Student: The target is a low molecular weight phosphatase family protein from an Anaerolineae bacterium.

Target sequence: MTYQLLFLCTGNYYRSRYAEILFNTLAADMGLNWTATSRGLALEVGVNNVGPMYAVAIDRLQQQGITTAAYGRWPIQVQECDLTHADLIIALDETEHRPYLTERFADWPDRVTYWGVHDLGFVPAQVALSKIDQEVRHLVQRLATSRD

Starting minibinder: SREEARRNPAFRKERRELLEVARRHGRLSEEEIDEALERIYEVARGRDLENVFLNYLVWADYELSRDPRASAEEILEEYLERLRAARGGPPRP

Computed backbone of the complex, before any changes:
Amino acid sequence: MTYQLLFLCTGNYYRSRYAEILFNTLAADMGLNWTATSRGLALEVGVNNVGPMYAVAIDRLQQQGITTAAYGRWPIQVQECDLTHADLIIALDETEHRPYLTERFADWPDRVTYWGVHDLGFVPAQVALSKIDQEVRHLVQRLATSRD
Amino acid sequence: SREEARRNPAFRKERRELLEVARRHGRLSEEEIDEALERIYEVARGRDLENVFLNYLVWADYELSRDPRASAEEILEEYLERLRAARGGPPRP
């Protein structure tokens, strides 16, 4: 049985994509029974993001030796079925993402785990991606301990 | 213009770096990469060129990995249409 992890950010172009790909790489390396996907809460906010994924996030993953076709998947808007399917849901920034969940999925804001990974307008990408690195590695270690 | 792009020092630096990245993917010829970079440069004025070019490369890699008969030229044309339709600006999450 494989458990499903769902990462959320606003546009599914940057933070949630980075988290998804890093998690899947590390979880596979450890043989965990978890797989991740990601979705955006409001793709319309990112109309100027023309393409699959923010290049700085791609570059950082490639510098870690991660080669995958998954970089090329375009952002996907979250649907309620994605939320119900997931065994764990992580939204990258509570201040930014809880309002979208409250507005669009009223039963879900208190059922989601929130990290404090801020968008480009608030912190540089190196800061945000370094925090995602820490959170994902901690999560993978925690899930590895639990399987025993 | 293509001539204007080729004379731009930032374009030449970005081209060299992006060709190195593109070779790691291995799905596009050097000619296809050069054409893509030049055509994207003309459409993407005001945007982060490194971001938009890498986005084309990873999208093309994704599509060709799923269907090797897919056309890199058709993918480029569609990407250019999306760039033209969008308002310029920095990426948003």

Tutor: Every structure and change in binding here is a prediction, not a measurement.

Student: Up, down or flat: how does the binder variant N55L, V58Y, Y79L affect binding?

Tutor: Far down, by prediction. Originally, Asn55 and Tyr79 hydrogen-bond to the backbones of target Met53 and Val50, while Val58 nestles among target Pro52, Ile58, Tyr71 and Gly72. Leucine side chains cannot make those bonds, and tyrosine may crowd the valine's site. No reliable pose emerges to check either idea.

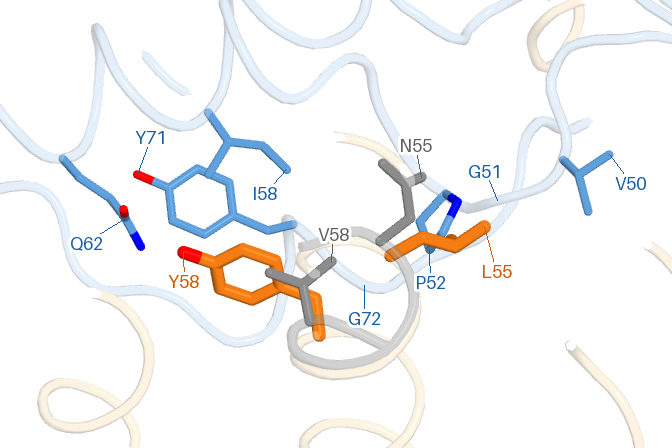
V58Y and N55L overlaid on the earlier pose near target Pro52, Ile58 and Tyr71, with old side chains gray, new ones orange and target residues blue. In every panel, a dashed line is a polar contact in that particular model; the description keeps to bonds found in a majority of the models.

Student: Is binding preserved with L54Y, W59Q and G88N?

Tutor: No, predicted binding is greatly reduced. In the starting binder's helix 4, Leu54 rests on target Ala55 and Ile58, and Trp59 on target Pro52 and Trp74. Gly88 only grazes target Asn48. The variant cannot be placed confidently, but a bulkier residue at 54 and a polar one at 59 might disrupt that hydrophobic fit.

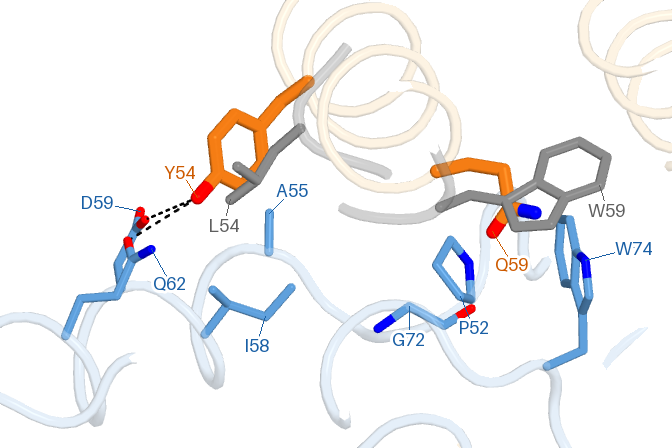
L54Y and W59Q near target Pro52, Ala55, Ile58 and Trp74.

Student: Before I order L54F, R82M and R87E, do they hurt binding?

Tutor: Yes, badly, in the prediction. Phenylalanine may be too broad for Leu54's site, and methionine replaces Arg82, which lies against target Trp74. Arg87 hardly reaches target Asn48. Without a trustworthy pose, the cause stays open.

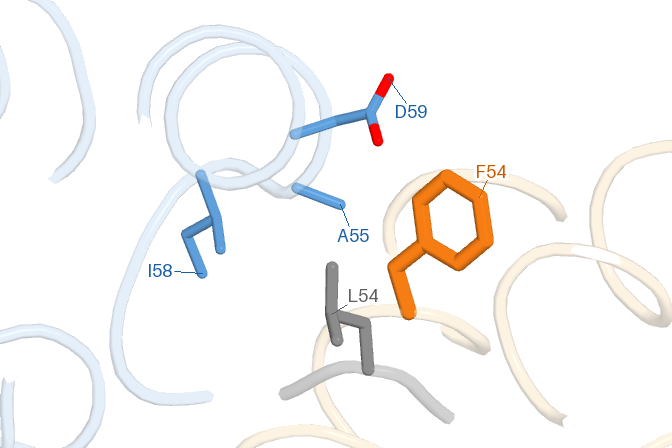
L54F beside target Ala55, Ile58 and Asp59.

Student: If H25R, N51S and L83V were made, would binding suffer?

Tutor: Yes, it is expected to suffer severely. Asn51 hydrogen-bonds to target Tyr13 and the Ala55 backbone; the shorter serine makes neither bond. Leu83 leans on target Val50, which valine scarcely reaches. Binder Arg47 and Tyr79 also lose hydrogen bonds, while position 25 stays marginal. Shortening the two side chains plausibly loosens the interface.

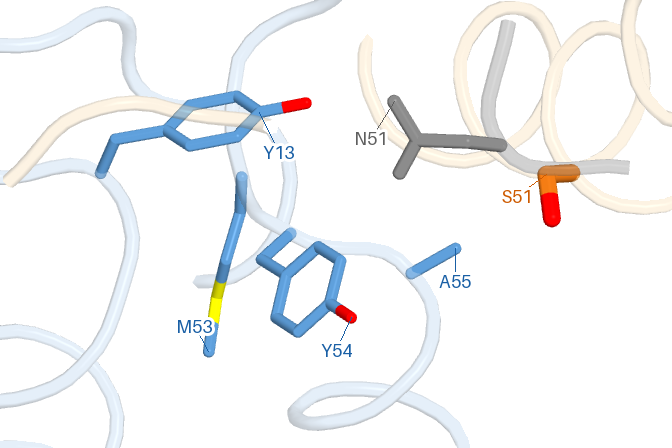
N51S near target Tyr13 and Ala55.

Student: Judge the S65T, A86R, P91Q variant: does binding drop?

Tutor: No, predicted binding climbs, making this the current lead. Thr65, with its extra methyl, settles on target Ala69. Arg86 reaches target Asn48 and Val50, which alanine only brushed. In the binder's tail, Gln91 trades proline's contact with target Tyr54 for a hydrogen bond to target Tyr13 and packing against Asn49 and Val50. Together these gains seem to outweigh hydrogen bonds lost by binder Arg47 and Asn51.

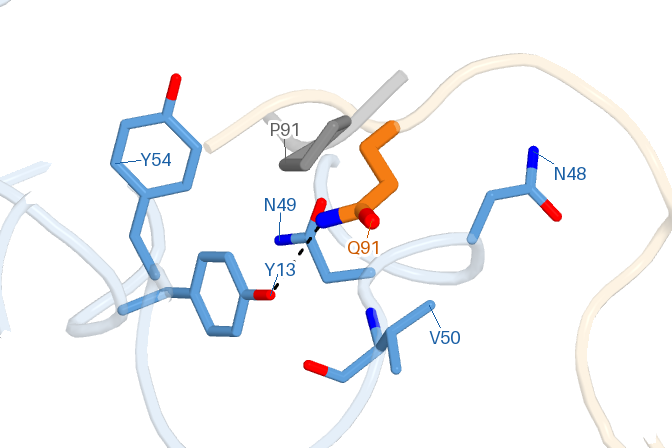
P91Q among target Tyr13, Asn49, Val50 and Tyr54.

Student: Starting from that lead, do E14A, W59Y and P93G send binding up, down or leave it flat?

Tutor: Flat, as modelled, so none is kept. Binder position 14 has no steady contact, and Tyr59 retains the packing against target Pro52 and Trp74. Pro93 lies against target Tyr13, Tyr14, Tyr54 and Leu120, whereas glycine's backbone hydrogen-bonds to target Gly11 and Asp119, possibly an even trade.

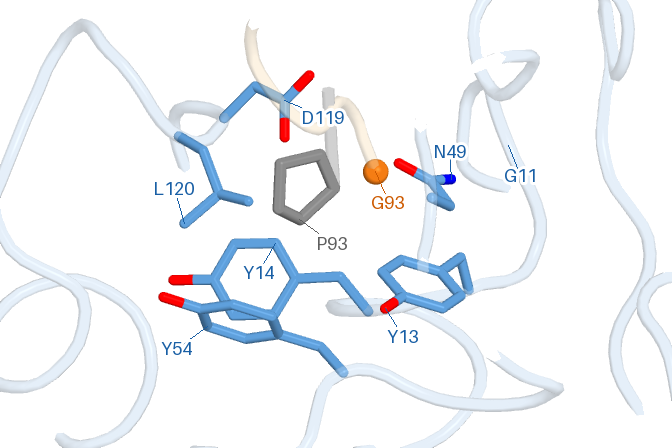
P93G near target Gly11, Tyr13 and Asp119.

Student: Is binding preserved with R47H, G88P and P93G?

Tutor: Yes, essentially, by prediction, and the lead stands. His47 finds target Val50, where arginine had no steady partner. Pro88 keeps the hydrogen bond to target Asn48, which uses the binder's backbone, and Gly93 repeats its trade. Binder Arg86 loses packing but gains a hydrogen bond, so the changes may cancel.

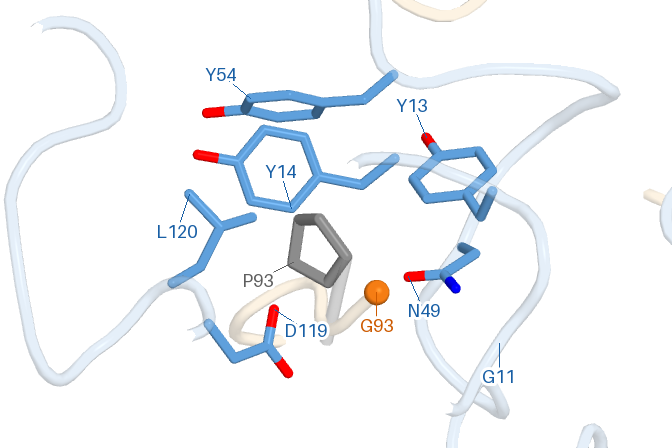
P93G with target Gly11, Tyr54 and Asp119.

Student: Before V52A, V58I and A85D go on the order sheet, do they hurt?

Tutor: Yes, computed binding suffers greatly, with no dependable pose. Val52 touches target Val50, which alanine may not reach. Val58 fits against target Ile58, Tyr71 and Gly72, where even one more carbon might crowd. Aspartate adds charge near target Val47. Any of these could contribute.

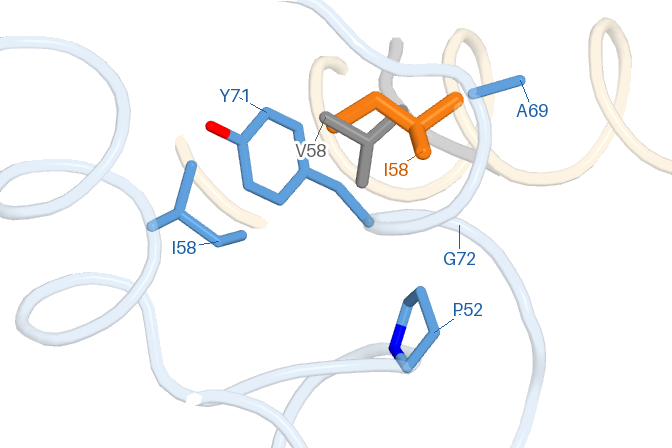
V58I overlaid on the earlier pose among target Ile58, Tyr71 and Gly72.

Student: Would binding suffer with D61F, T65W and Q91T?

Tutor: Yes, the predicted loss is large. Asp61 and Thr65 both sit against target Ala69, where two big rings may not fit. Threonine may also be too short for Gln91's bond to target Tyr13. That is inference, since the variant's placement is uncertain.

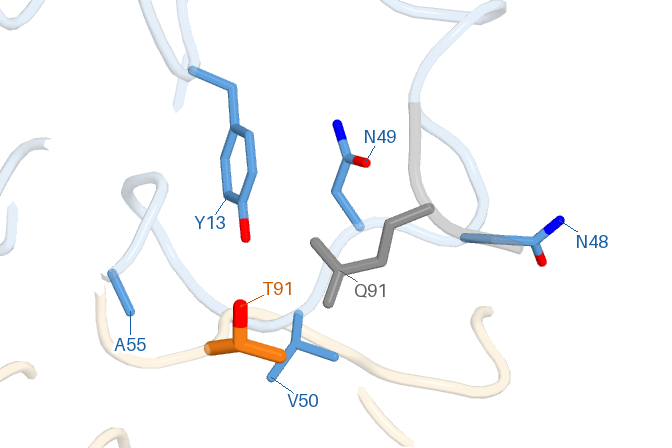
Q91T overlaid on the earlier pose near target Tyr13, Asn49 and Val50.

Student: Judge W59Y, G88P and P93G: does binding drop?

Tutor: No, it holds steady in the model, leaving the lead unchanged. Tyr59 still offers target Trp74 an aromatic ring, though contact with target Pro52 fades. Pro88 retains the backbone bond to target Asn48, and Gly93 again exchanges packing for hydrogen bonds.

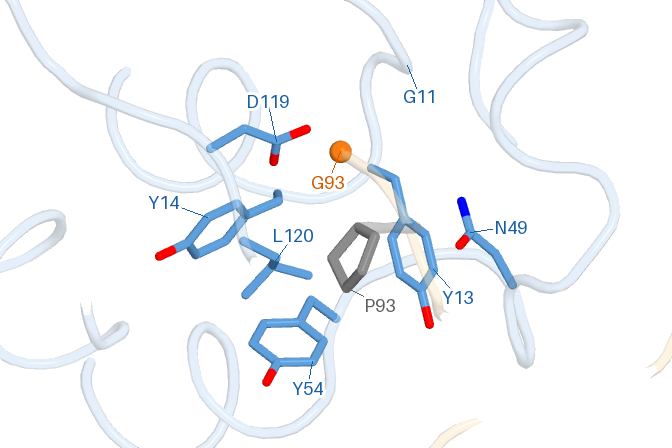
P93G beside target Gly11, Tyr14 and Asp119.

Student: Up, down or flat for W59H, Q91P and P93G?

Tutor: Down, by prediction. His59 keeps target Trp74 and bonds to the target's Gly72 backbone, but leaves Pro52. Pro91 lies against target Tyr13, Tyr54 and Leu120 without glutamine's hydrogen bond. Gly93 bonds to target Gly11, Arg15 and Asp119. The smaller ring or the missing glutamine may cost more than these new contacts return.

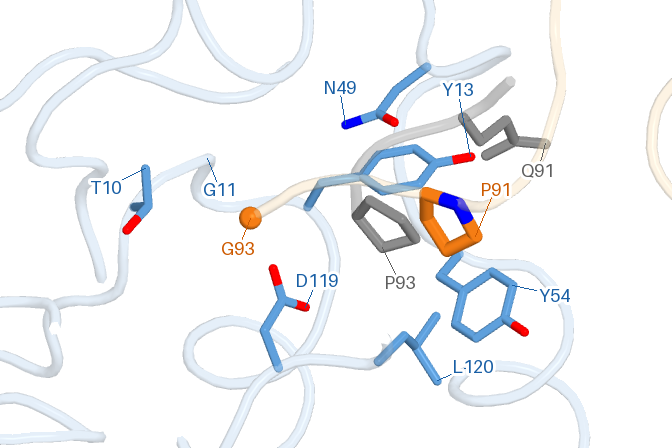
P93G and Q91P near target Gly11, Tyr13 and Asp119, with the old binder overlaid on the new pose.

Student: Is binding preserved with N55G, E81R and P93G?

Tutor: Preserved and improved, the prediction says, so this becomes the current lead. Gly93 again bonds to target Gly11 and Asp119. Yet Gly55 gives up asparagine's bonds to the target's Val50 and Met53 backbones, and position 81 has no steady contact before or after. The contacts don't explain the gain, and P93G also appears in variants that don't improve.

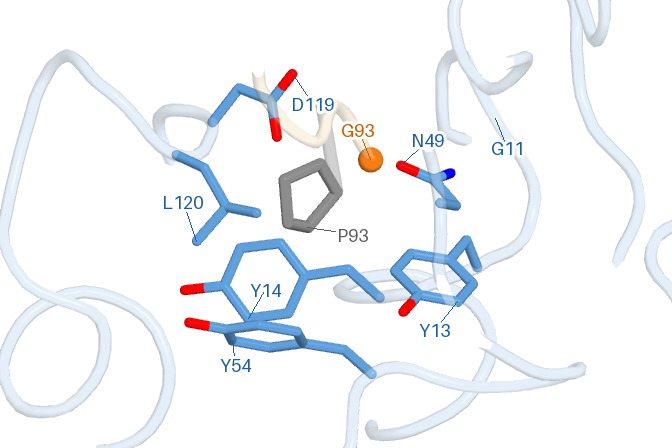
P93G near target Gly11, Asp119 and Leu120.

Student: Before I add Y62F, G89S and R92L to that lead, do they hurt?

Tutor: No, they are predicted to be about neutral, and aren't carried forward. Phe62 keeps tyrosine's contacts with target Ala69, Gly72 and Arg73, suggesting the hydroxyl is dispensable. Ser89 gains a backbone bond to target Asn48. Leu92 gives up arginine's salt bridge with target Asp119, perhaps compensating by covering target Tyr13, Tyr14, Tyr54 and Leu120.

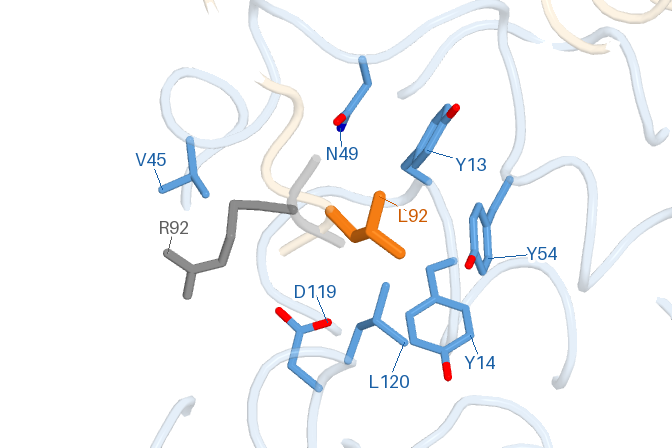
R92L among target Tyr13, Tyr54, Asp119 and Leu120.

Student: If Y79E, G89E and R92L were made, would binding suffer?

Tutor: Yes, modelled binding falls sharply, and no convincing pose remains. Glutamate replaces Tyr79's ring against target Trp74, and another lands near target Asn48. R92L removes the salt bridge but is tolerated in the previous variant, so suspicion falls more on the new charges.

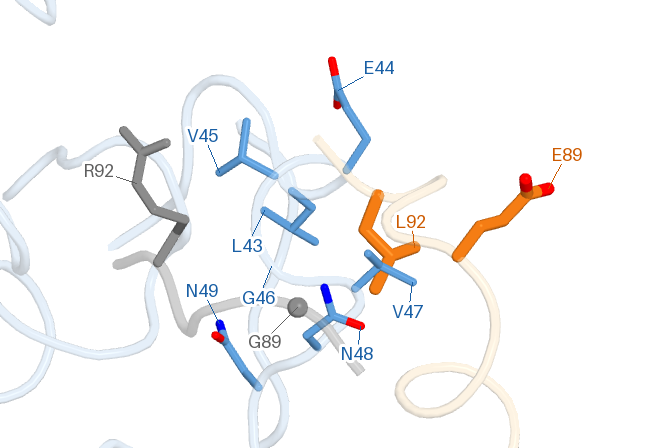
R92L and G89E overlaid on the earlier pose near target Val45, Asn48 and Asn49.

Student: Judge D61V, Y79D and R86K: does binding drop?

Tutor: Yes, steeply, by prediction. Asp61 is marginal in this lead, but Tyr79 meets target Trp74 and Arg86 spans target Asn48 and Val50. A short, charged aspartate seems a poor substitute for the ring, and lysine lacks arginine's flat end. No reliable structure separates these possibilities.

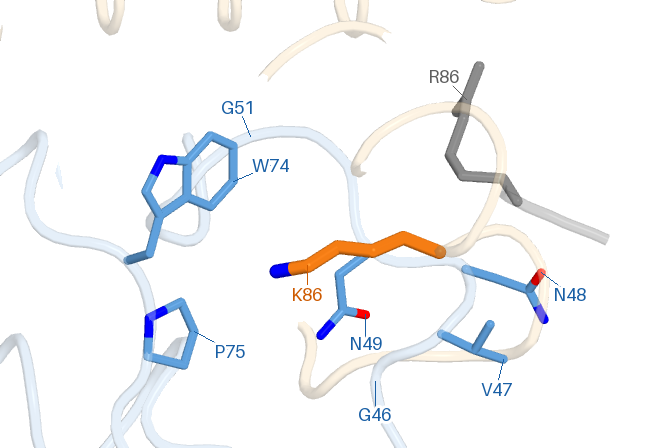
R86K overlaid on the earlier pose near target Val47, Asn48 and Trp74.

Student: Up, down or flat for D61N, Y79W and A85K?

Tutor: Far down, as computed, and the pose shifts. Trp79 meets target Glu44 and Val47 instead of Trp74, while Asn61 and Lys85 find no steady partners. Binder Val52, Leu54 and Val58 lose their respective contacts with target Val50, Ala55 and Pro52. The larger ring may displace the binder, though that mutation isn't isolated.

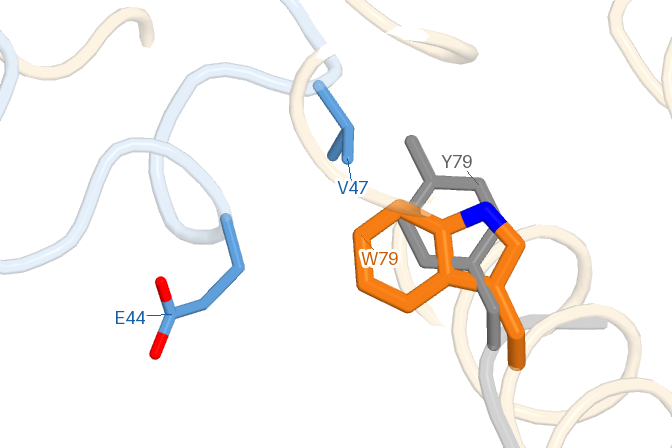
Y79W near target Glu44 and Val47, with the old binder overlaid on the new pose.

Student: Which design comes out best?

Tutor: The one carrying S65T, A86R, P91Q, N55G, E81R and P93G. It is predicted to bind better than the start, with a confidently modelled interface.

Final sequence: SREEARRNPAFRKERRELLEVARRHGRLSEEEIDEALERIYEVARGRDLENVFLGYLVWADYELTRDPRASAEEILEEYLRRLRARRGGPQRG

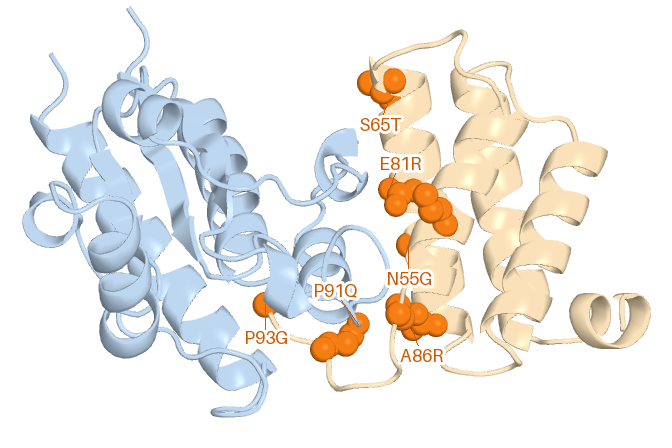
The final complex, with the target pale blue, the binder pale orange and side chains that differ from the start as orange spheres.

Student: What does this target want from a binder?

Tutor: The predictions favor modest hydrophobic side chains along binder helix 4: Val52 against target Val50, Leu54 against target Ala55, and Val58 among target Pro52, Ile58, Tyr71 and Gly72. An aromatic ring at binder position 62 and a small threonine at 65 cover target Ala69. Target Trp74 is met by binder Tyr79, Arg82 and tryptophan or tyrosine at 59.

In the tail, they favor Arg86 against target Asn48 and Val50, Gln91 bonding to target Tyr13, and backbone bonds to target Gly11, Asn48, Asn49 and Asp119. Binder positions 88, 92 and 93 tolerate some variation.

They argue against enlarging binder residues 54 or 58, putting big rings at 61 and 65, or replacing Tyr79. Because the mutations come in groups, each single-position lesson remains an inference.